Nanobody variants against a Roadblock/LAMTOR2 domain-containing protein from Methanocella

Target sequence, which may be one domain of the Methanocella protein: MLKRILSDLVKVEGVSAAAIVGRDGFIIEHVSNIQMDVDALGAMASTSVGTSEAMGIELSKGNFEQVLVELEKGPIMLSLVTGNEILAIVAEPGSNLGRIRYEVKKNKDRIAAAL

Starting nanobody (VHH) sequence: AVQLQASGGGFVQPGGSLRLSCAASGFTRPPNGMGWFRQAPGKEREFVSYIIMLIGFTYYADSVKGRFTISRDNSKNTVYLQMNSLRAEDTATYYCAKLKKLTIGVTVSDVDYWGQGTQVTVSS

Backbone model:
Amino acid sequence: MLKRILSDLVKVEGVSAAAIVGRDGFIIEHVSNIQMDVDALGAMASTSVGTSEAMGIELSKGNFEQVLVELEKGPIMLSLVTGNEILAIVAEPGSNLGRIRYEVKKNKDRIAAAL
Amino acid sequence: AVQLQASGGGFVQPGGSLRLSCAASGFTRPPNGMGWFRQAPGKEREFVSYIIMLIGFTYYADSVKGRFTISRDNSKNTVYLQMNSLRAEDTATYYCAKLKKLTIGVTVSDVDYWGQGTQVTVSS
């Protein structure tokens, strides 16, 4: 079940929220330990991925895989799961990005199977 | 059936204003990325503006920034384009569009449904 997988991701130290977002910006599923505007997350995550994809095409760097947005109050990591769905991870300042990246990679196939 | 019904075009003098509207109907899920493209005779269809219906975030082509304002009414699944300080080069057929994905660098390949278009003519 998709919500259980996202709950596992939010249990990773430093992770505040995890969401699966469609390319149209709508939330498919999410889990959050913090108050946040989930609709804004969905719309902005899909927009960021779409723009990053365009960059890859224009600069001949190939397909989009992941983008990390480093912000003063913590990073947001956006990854493609199936080509049509985006996994968004919202994390706290000082979180272990390597650990988060590992957990995302580890769970991508589980998320894809649950879609 | 899915429809994007555009209206509000017409003739206007340079410096004038027009307001276009586009109502979406027949979609299983309310559209999120909606906006406007335009096509002048002999030219390719180009991006003008779009809005993310859910959150109200807006995007504009450089050529219309500061003169055009896109807005929405979610209760009617409708977008509006207020066109101010119109110029002769704004003359075109304006097409309402629903995007299949959200992006800042919007092109025609990002559109999955088009409206029928409404003519805007800016002439002395």

The site on the target combines a loop, R23 to F26, with a helical surface running from D39 to E58. Both chains are numbered sequentially, so nanobody positions follow no antibody scheme. All structures and binding outcomes described here are computational predictions, and none comes from an assay.

In the starting binder, R29 and N32 of CDR1 lie against target F26, with R29 forming a salt bridge to target D24 and N32 a hydrogen bond to its backbone. In CDR2, I52, L54 and I55 together cover target F26, D39, A40 and A43. CDR3 residues K101 to I104 stretch from the target loop onto the helical surface. Each trial edits the baseline, meaning the best design so far, and is compared with it.

Trial 1 makes L102E+T103S in CDR3, and predicted binding is much weaker. In the baseline, binder L102 shares a backbone hydrogen bond with target R23 and nestles among D24, A43, S46 and T47. Binder T103 touches target G50 and hydrogen-bonds to the backbone of T51. The variant cannot be placed reliably on the target. A carboxylate beside target D24 is plausibly unfavorable, but its effect cannot be separated from that of T103S.

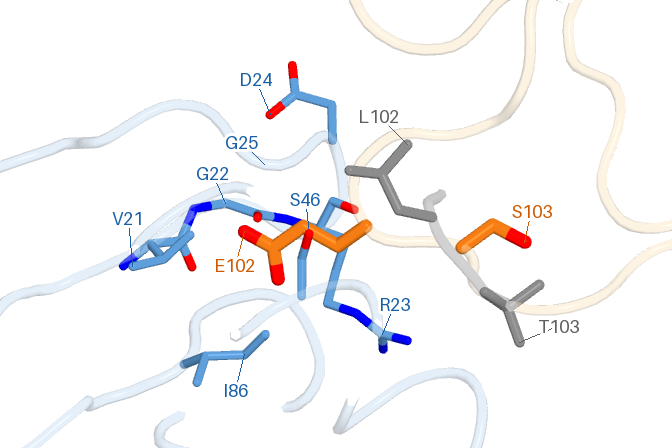
L102E+T103S laid onto the baseline pose near target R23, D24, G25 and S46, with old side chains in gray, new ones in orange and target residues in blue. Dashes in these pictures mark polar contacts in a single prediction; only those that persist from model to model count as bonds in the text.

Trial 2, I52M in CDR2, is predicted to bind more weakly. Binder I52 rests on target A43, whereas the methionine variant has no dependable pose. Both side chains are hydrophobic, so the compact, branched shape of isoleucine may matter against this small alanine.

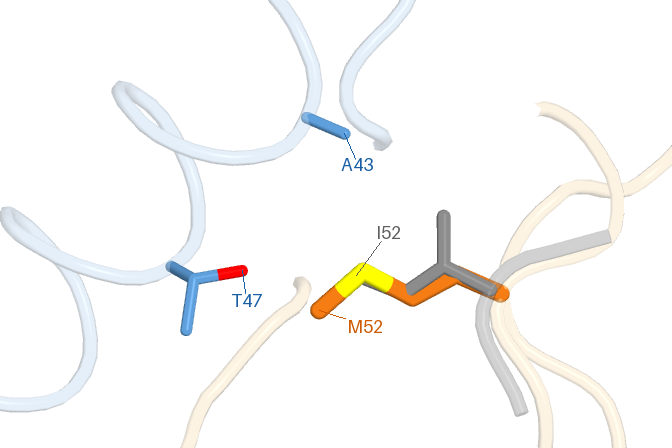
I52M beside target A43 and T47.

With R29V+I104Y in trial 3, computed binding goes down. Valine cannot reproduce the salt bridge from binder R29 to target D24, and tyrosine adds bulk where binder I104 meets target T47 and hydrogen-bonds through its backbone to T51. Either change could be responsible, and the new contacts are too uncertain to describe.

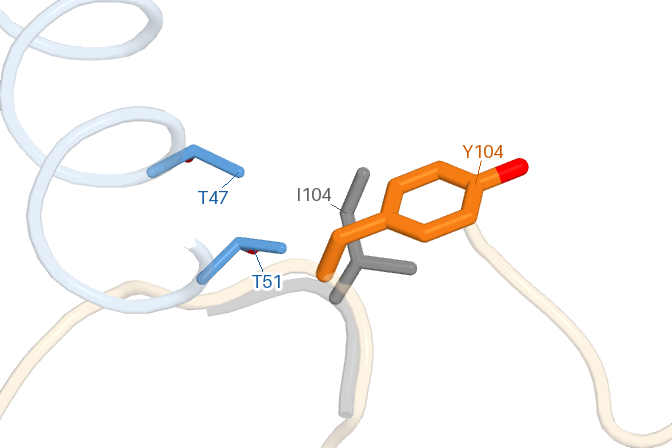
I104Y beside target T47 and T51.

Trial 4 combines R29Q+I52E, and predicted binding is weaker. Glutamine lacks the charge that pairs with target D24, while glutamate brings a charge to the nonpolar contact with target A43. Both are plausible costs, although the variant yields no trustworthy arrangement in which to check them.

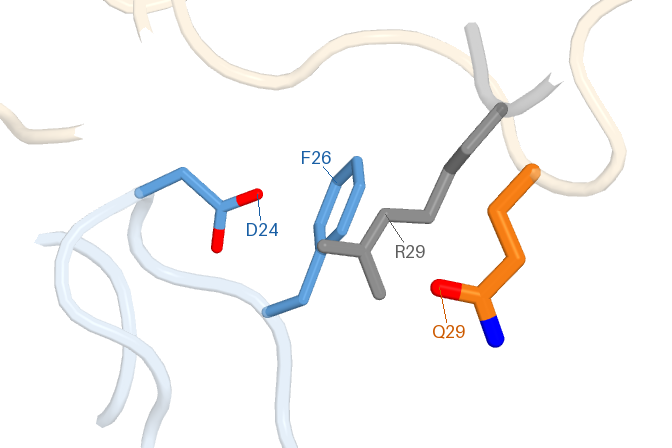
R29Q beside target D24 and F26.

Trial 5 introduces G105F in CDR3, and computed binding goes up. The glycine has no consistent contact with the target, but phenylalanine lies against target T51 and A54, and neighboring binder I104 gains packing against T51. Covering more of the helical surface probably accounts for the gain. G105F is carried forward into the baseline.

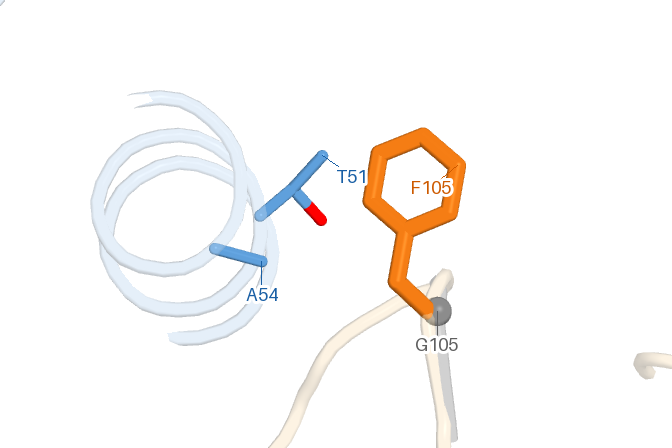
G105F beside target T51 and A54.

In trial 6, the K101Q+L102Y variant is predicted to bind more weakly. Binder K101 forms a salt bridge with target E53 while lying against the like-charged R23. Glutamine would remove both the attraction and the repulsion, and tyrosine may be too large for the space that binder L102 occupies. Without a reliable pose, the cause remains open.

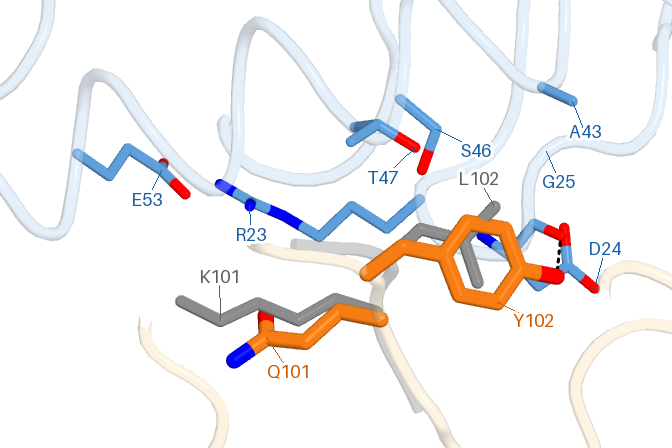
K101Q+L102Y among target R23, D24, A43, S46, T47 and E53.

Trial 7 pairs a CDR2 edit with a CDR3 edit, F57I+I104A, and predicted binding is stronger. Binder residue 57 touches target M44 before and after, and residue 104 keeps its packing and backbone hydrogen bond with target T51. Smaller side chains appear sufficient, but these unchanged contacts neither explain the gain nor assign it to one edit. Both edits join the baseline.

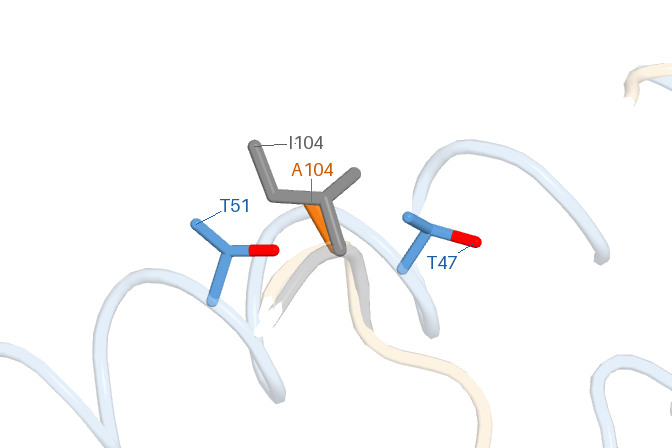
I104A beside target T47 and T51.

Trial 8 makes L102R alone, and computed binding drops sharply. The leucine sits among target D24, A43, S46 and T47, and with arginine the binder has no well-defined position. Although D24 offers an opposite charge, the space seems unable to accommodate a long, charged side chain.

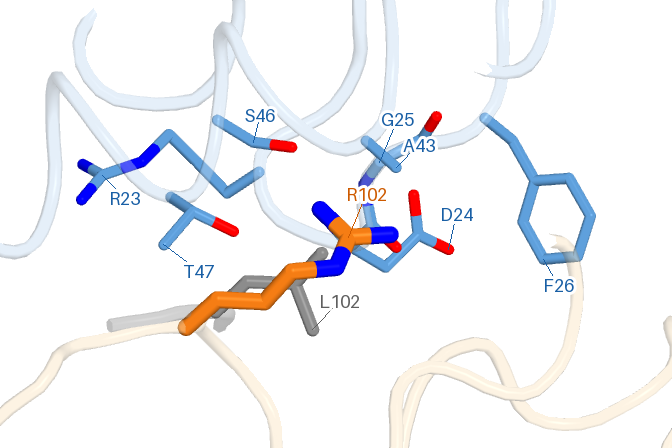
L102R laid onto the baseline pose near target R23, D24, A43, S46 and T47.

For L102I+F105Y, in trial 9, predicted binding is far weaker. Binder I102 retains the backbone hydrogen bond to target R23 and the contact with D24, but no longer reaches A43, S46 or T47. Binder Y105 keeps target A54 and loses T51, while binder I55 gains a contact with target M44. The lost helical packing at position 102 is a likely cause, though this pair does not isolate it.

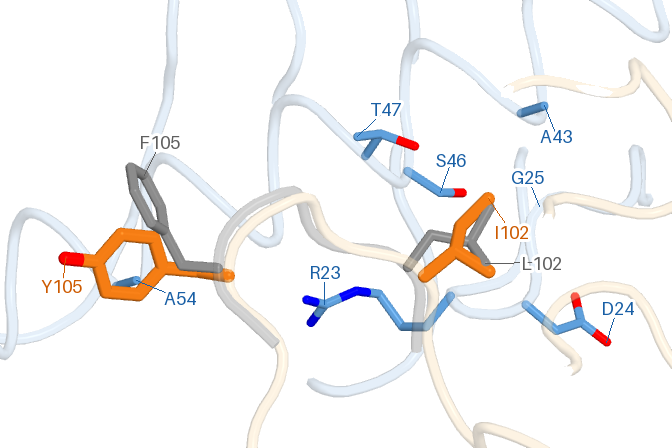
L102I+F105Y among target R23, D24, A43, S46, T47 and A54.

Trial 10 tests L102I by itself, and the variant is predicted to bind much more weakly. Its pose is uncertain, but the result shows that this edit is enough for a large loss without F105Y. Isoleucine matches leucine in size and branches closer to the backbone, which suggests that shape matters here as well as hydrophobicity.

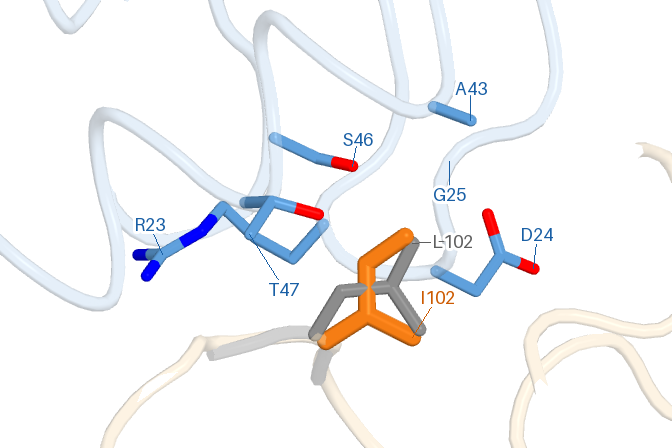
L102I among target R23, D24, A43, S46 and T47.

Trial 11 applies N32R+K101G, and computed binding falls steeply. The edits replace the short amide that hydrogen-bonds to the backbone of target D24 and touches F26, and remove the lysine that pairs with target E53. Glycine may also loosen CDR3. No credible pose emerges, and neither edit can be singled out.

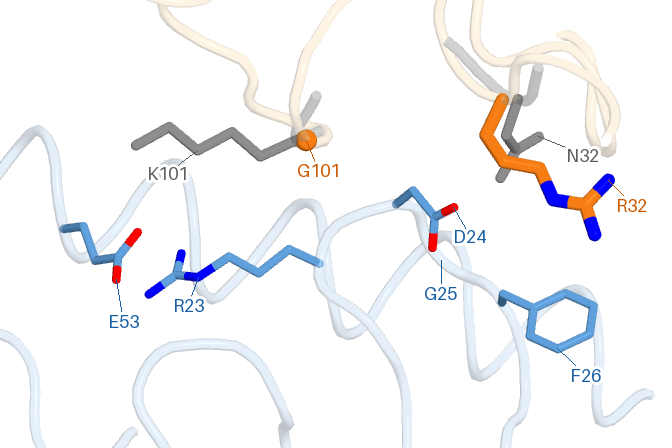
N32R+K101G near target R23, D24, F26 and E53.

In trial 12, K101G+L102V gives much weaker predicted binding. Glycine cannot form the salt bridge to target E53, and valine is probably too short to span from target D24 to A43, S46 and T47 as leucine does. This reading rests on the baseline contacts, since the variant's placement is unresolved.

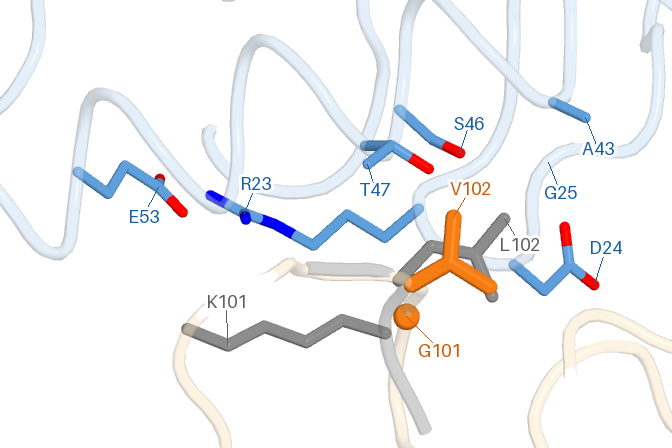
K101G+L102V among target R23, D24, A43, S46, T47 and E53.

Trial 13 makes L54T+F105H, and the design is predicted to bind more tightly. Binder T54 keeps the leucine's contact with target F26, and binder H105 stays on target A54 while giving up T51. Nearby, binder I55 gains a contact with target D39. More polar side chains may suit these positions, or CDR2 may settle more favorably, but the contributions are not separable. The baseline takes both edits.

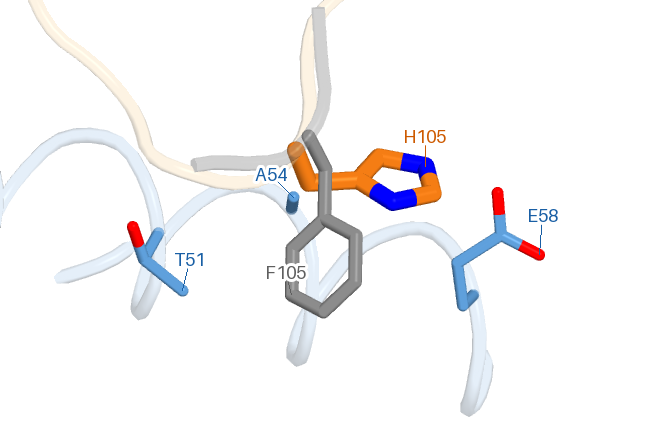
F105H near target T51, A54 and E58.

With H105K in trial 14, computed binding is essentially unchanged. The lysine keeps the contact with target A54 and adds a salt bridge to E58. That pairing brings no evident benefit, perhaps because it is offset by the cost of desolvating and ordering a flexible side chain. The baseline retains H105.

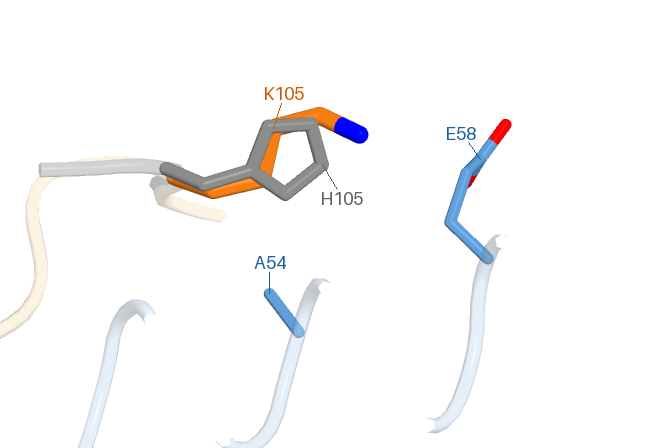
H105K beside target A54 and E58.

Trial 15 is L102V alone, and predicted binding is far weaker. The variant has no reliable pose to set against leucine's contacts with the target loop and helix. Valine, like isoleucine, branches next to the backbone, and its result supports the inference that leucine's reach and forked tip fit this space.

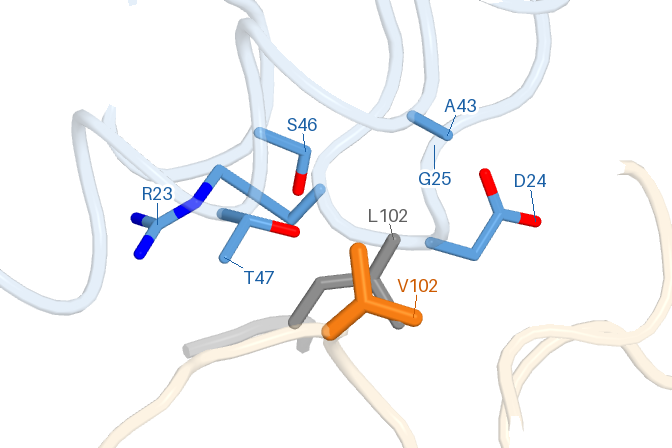
L102V among target R23, D24, A43, S46 and T47.

Trial 16, H105E, leaves predicted binding about the same. Glutamate touches target A54 just as histidine does. Since histidine, lysine and glutamate fare alike, contact with A54 seems to matter more than charge at this position. H105 again stays in the baseline.

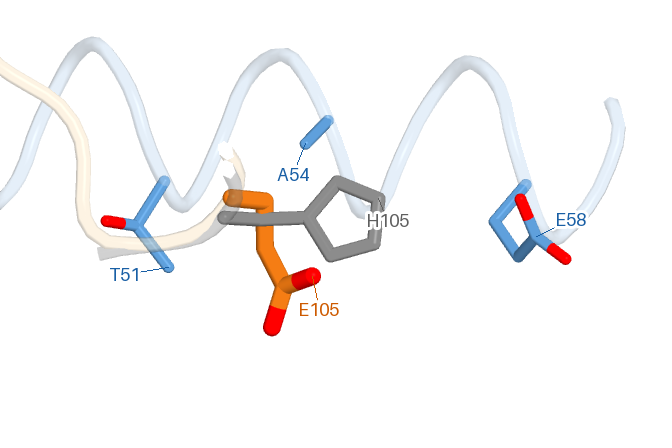
H105E near target T51, A54 and E58.

Trial 17 introduces I55H+A104H, and computed binding goes down by a large margin. Binder I55 lies across target D39, A43 and M44, whereas H55 touches only A40, and binder L102 also loses its contact with target A43. Binder H104 preserves the alanine's packing and backbone hydrogen bond with target T51. The contacts point toward position 55, although a cost from A104H cannot be excluded.

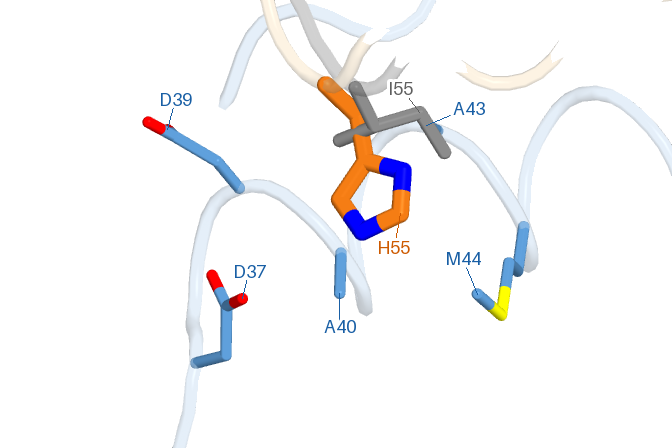
I55H among target D39, A40, A43 and M44.

The best design overall is that of trial 13, which differs from the start by L54T+F57I+I104A+G105H. Its predicted binding is much stronger than that of the starting nanobody, and its interface is modelled with moderate confidence.

Final nanobody sequence: AVQLQASGGGFVQPGGSLRLSCAASGFTRPPNGMGWFRQAPGKEREFVSYIIMTIGITYYADSVKGRFTISRDNSKNTVYLQMNSLRAEDTATYYCAKLKKLTAHVTVSDVDYWGQGTQVTVSS

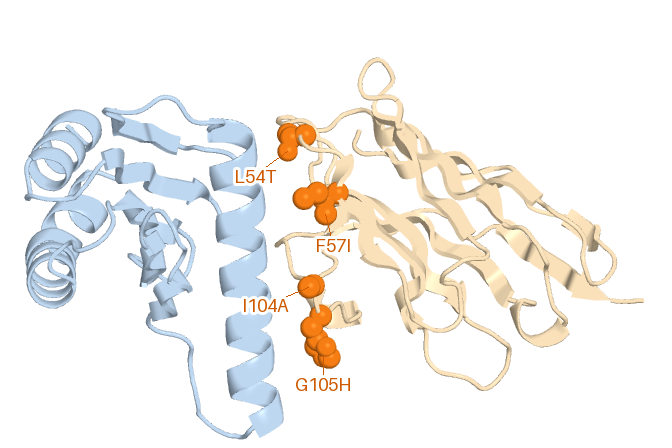
The whole final complex, with the target in pale blue, the binder in pale orange and the side chains that differ from the start as orange spheres.

Against this target, the predictions most clearly favor leucine at binder position 102, where it bonds through its backbone to target R23 and fills the space among D24, A43, S46 and T47. They also favor isoleucine at binder position 52 and, on less direct evidence, at 55, over the helical patch around target A43. Binder R29 and N32 at target D24 and F26, K101 at target E53, and T103 at target G50 and T51 appear worth keeping, though each is changed only in combination.

At binder position 105, the predictions favor a side chain that reaches target A54, with little preference for charge. Alanine suffices at 104, where the hydrogen bond comes from the backbone, and T54 and I57 maintain contact with target F26 and M44, respectively. The changes to avoid are isoleucine, valine or arginine at 102 and methionine at 52. Paired edits also argue, less firmly, against glutamate or tyrosine at 102, charged or polar residues at 52 and 55, and removal of the salt bridges to target D24 and E53.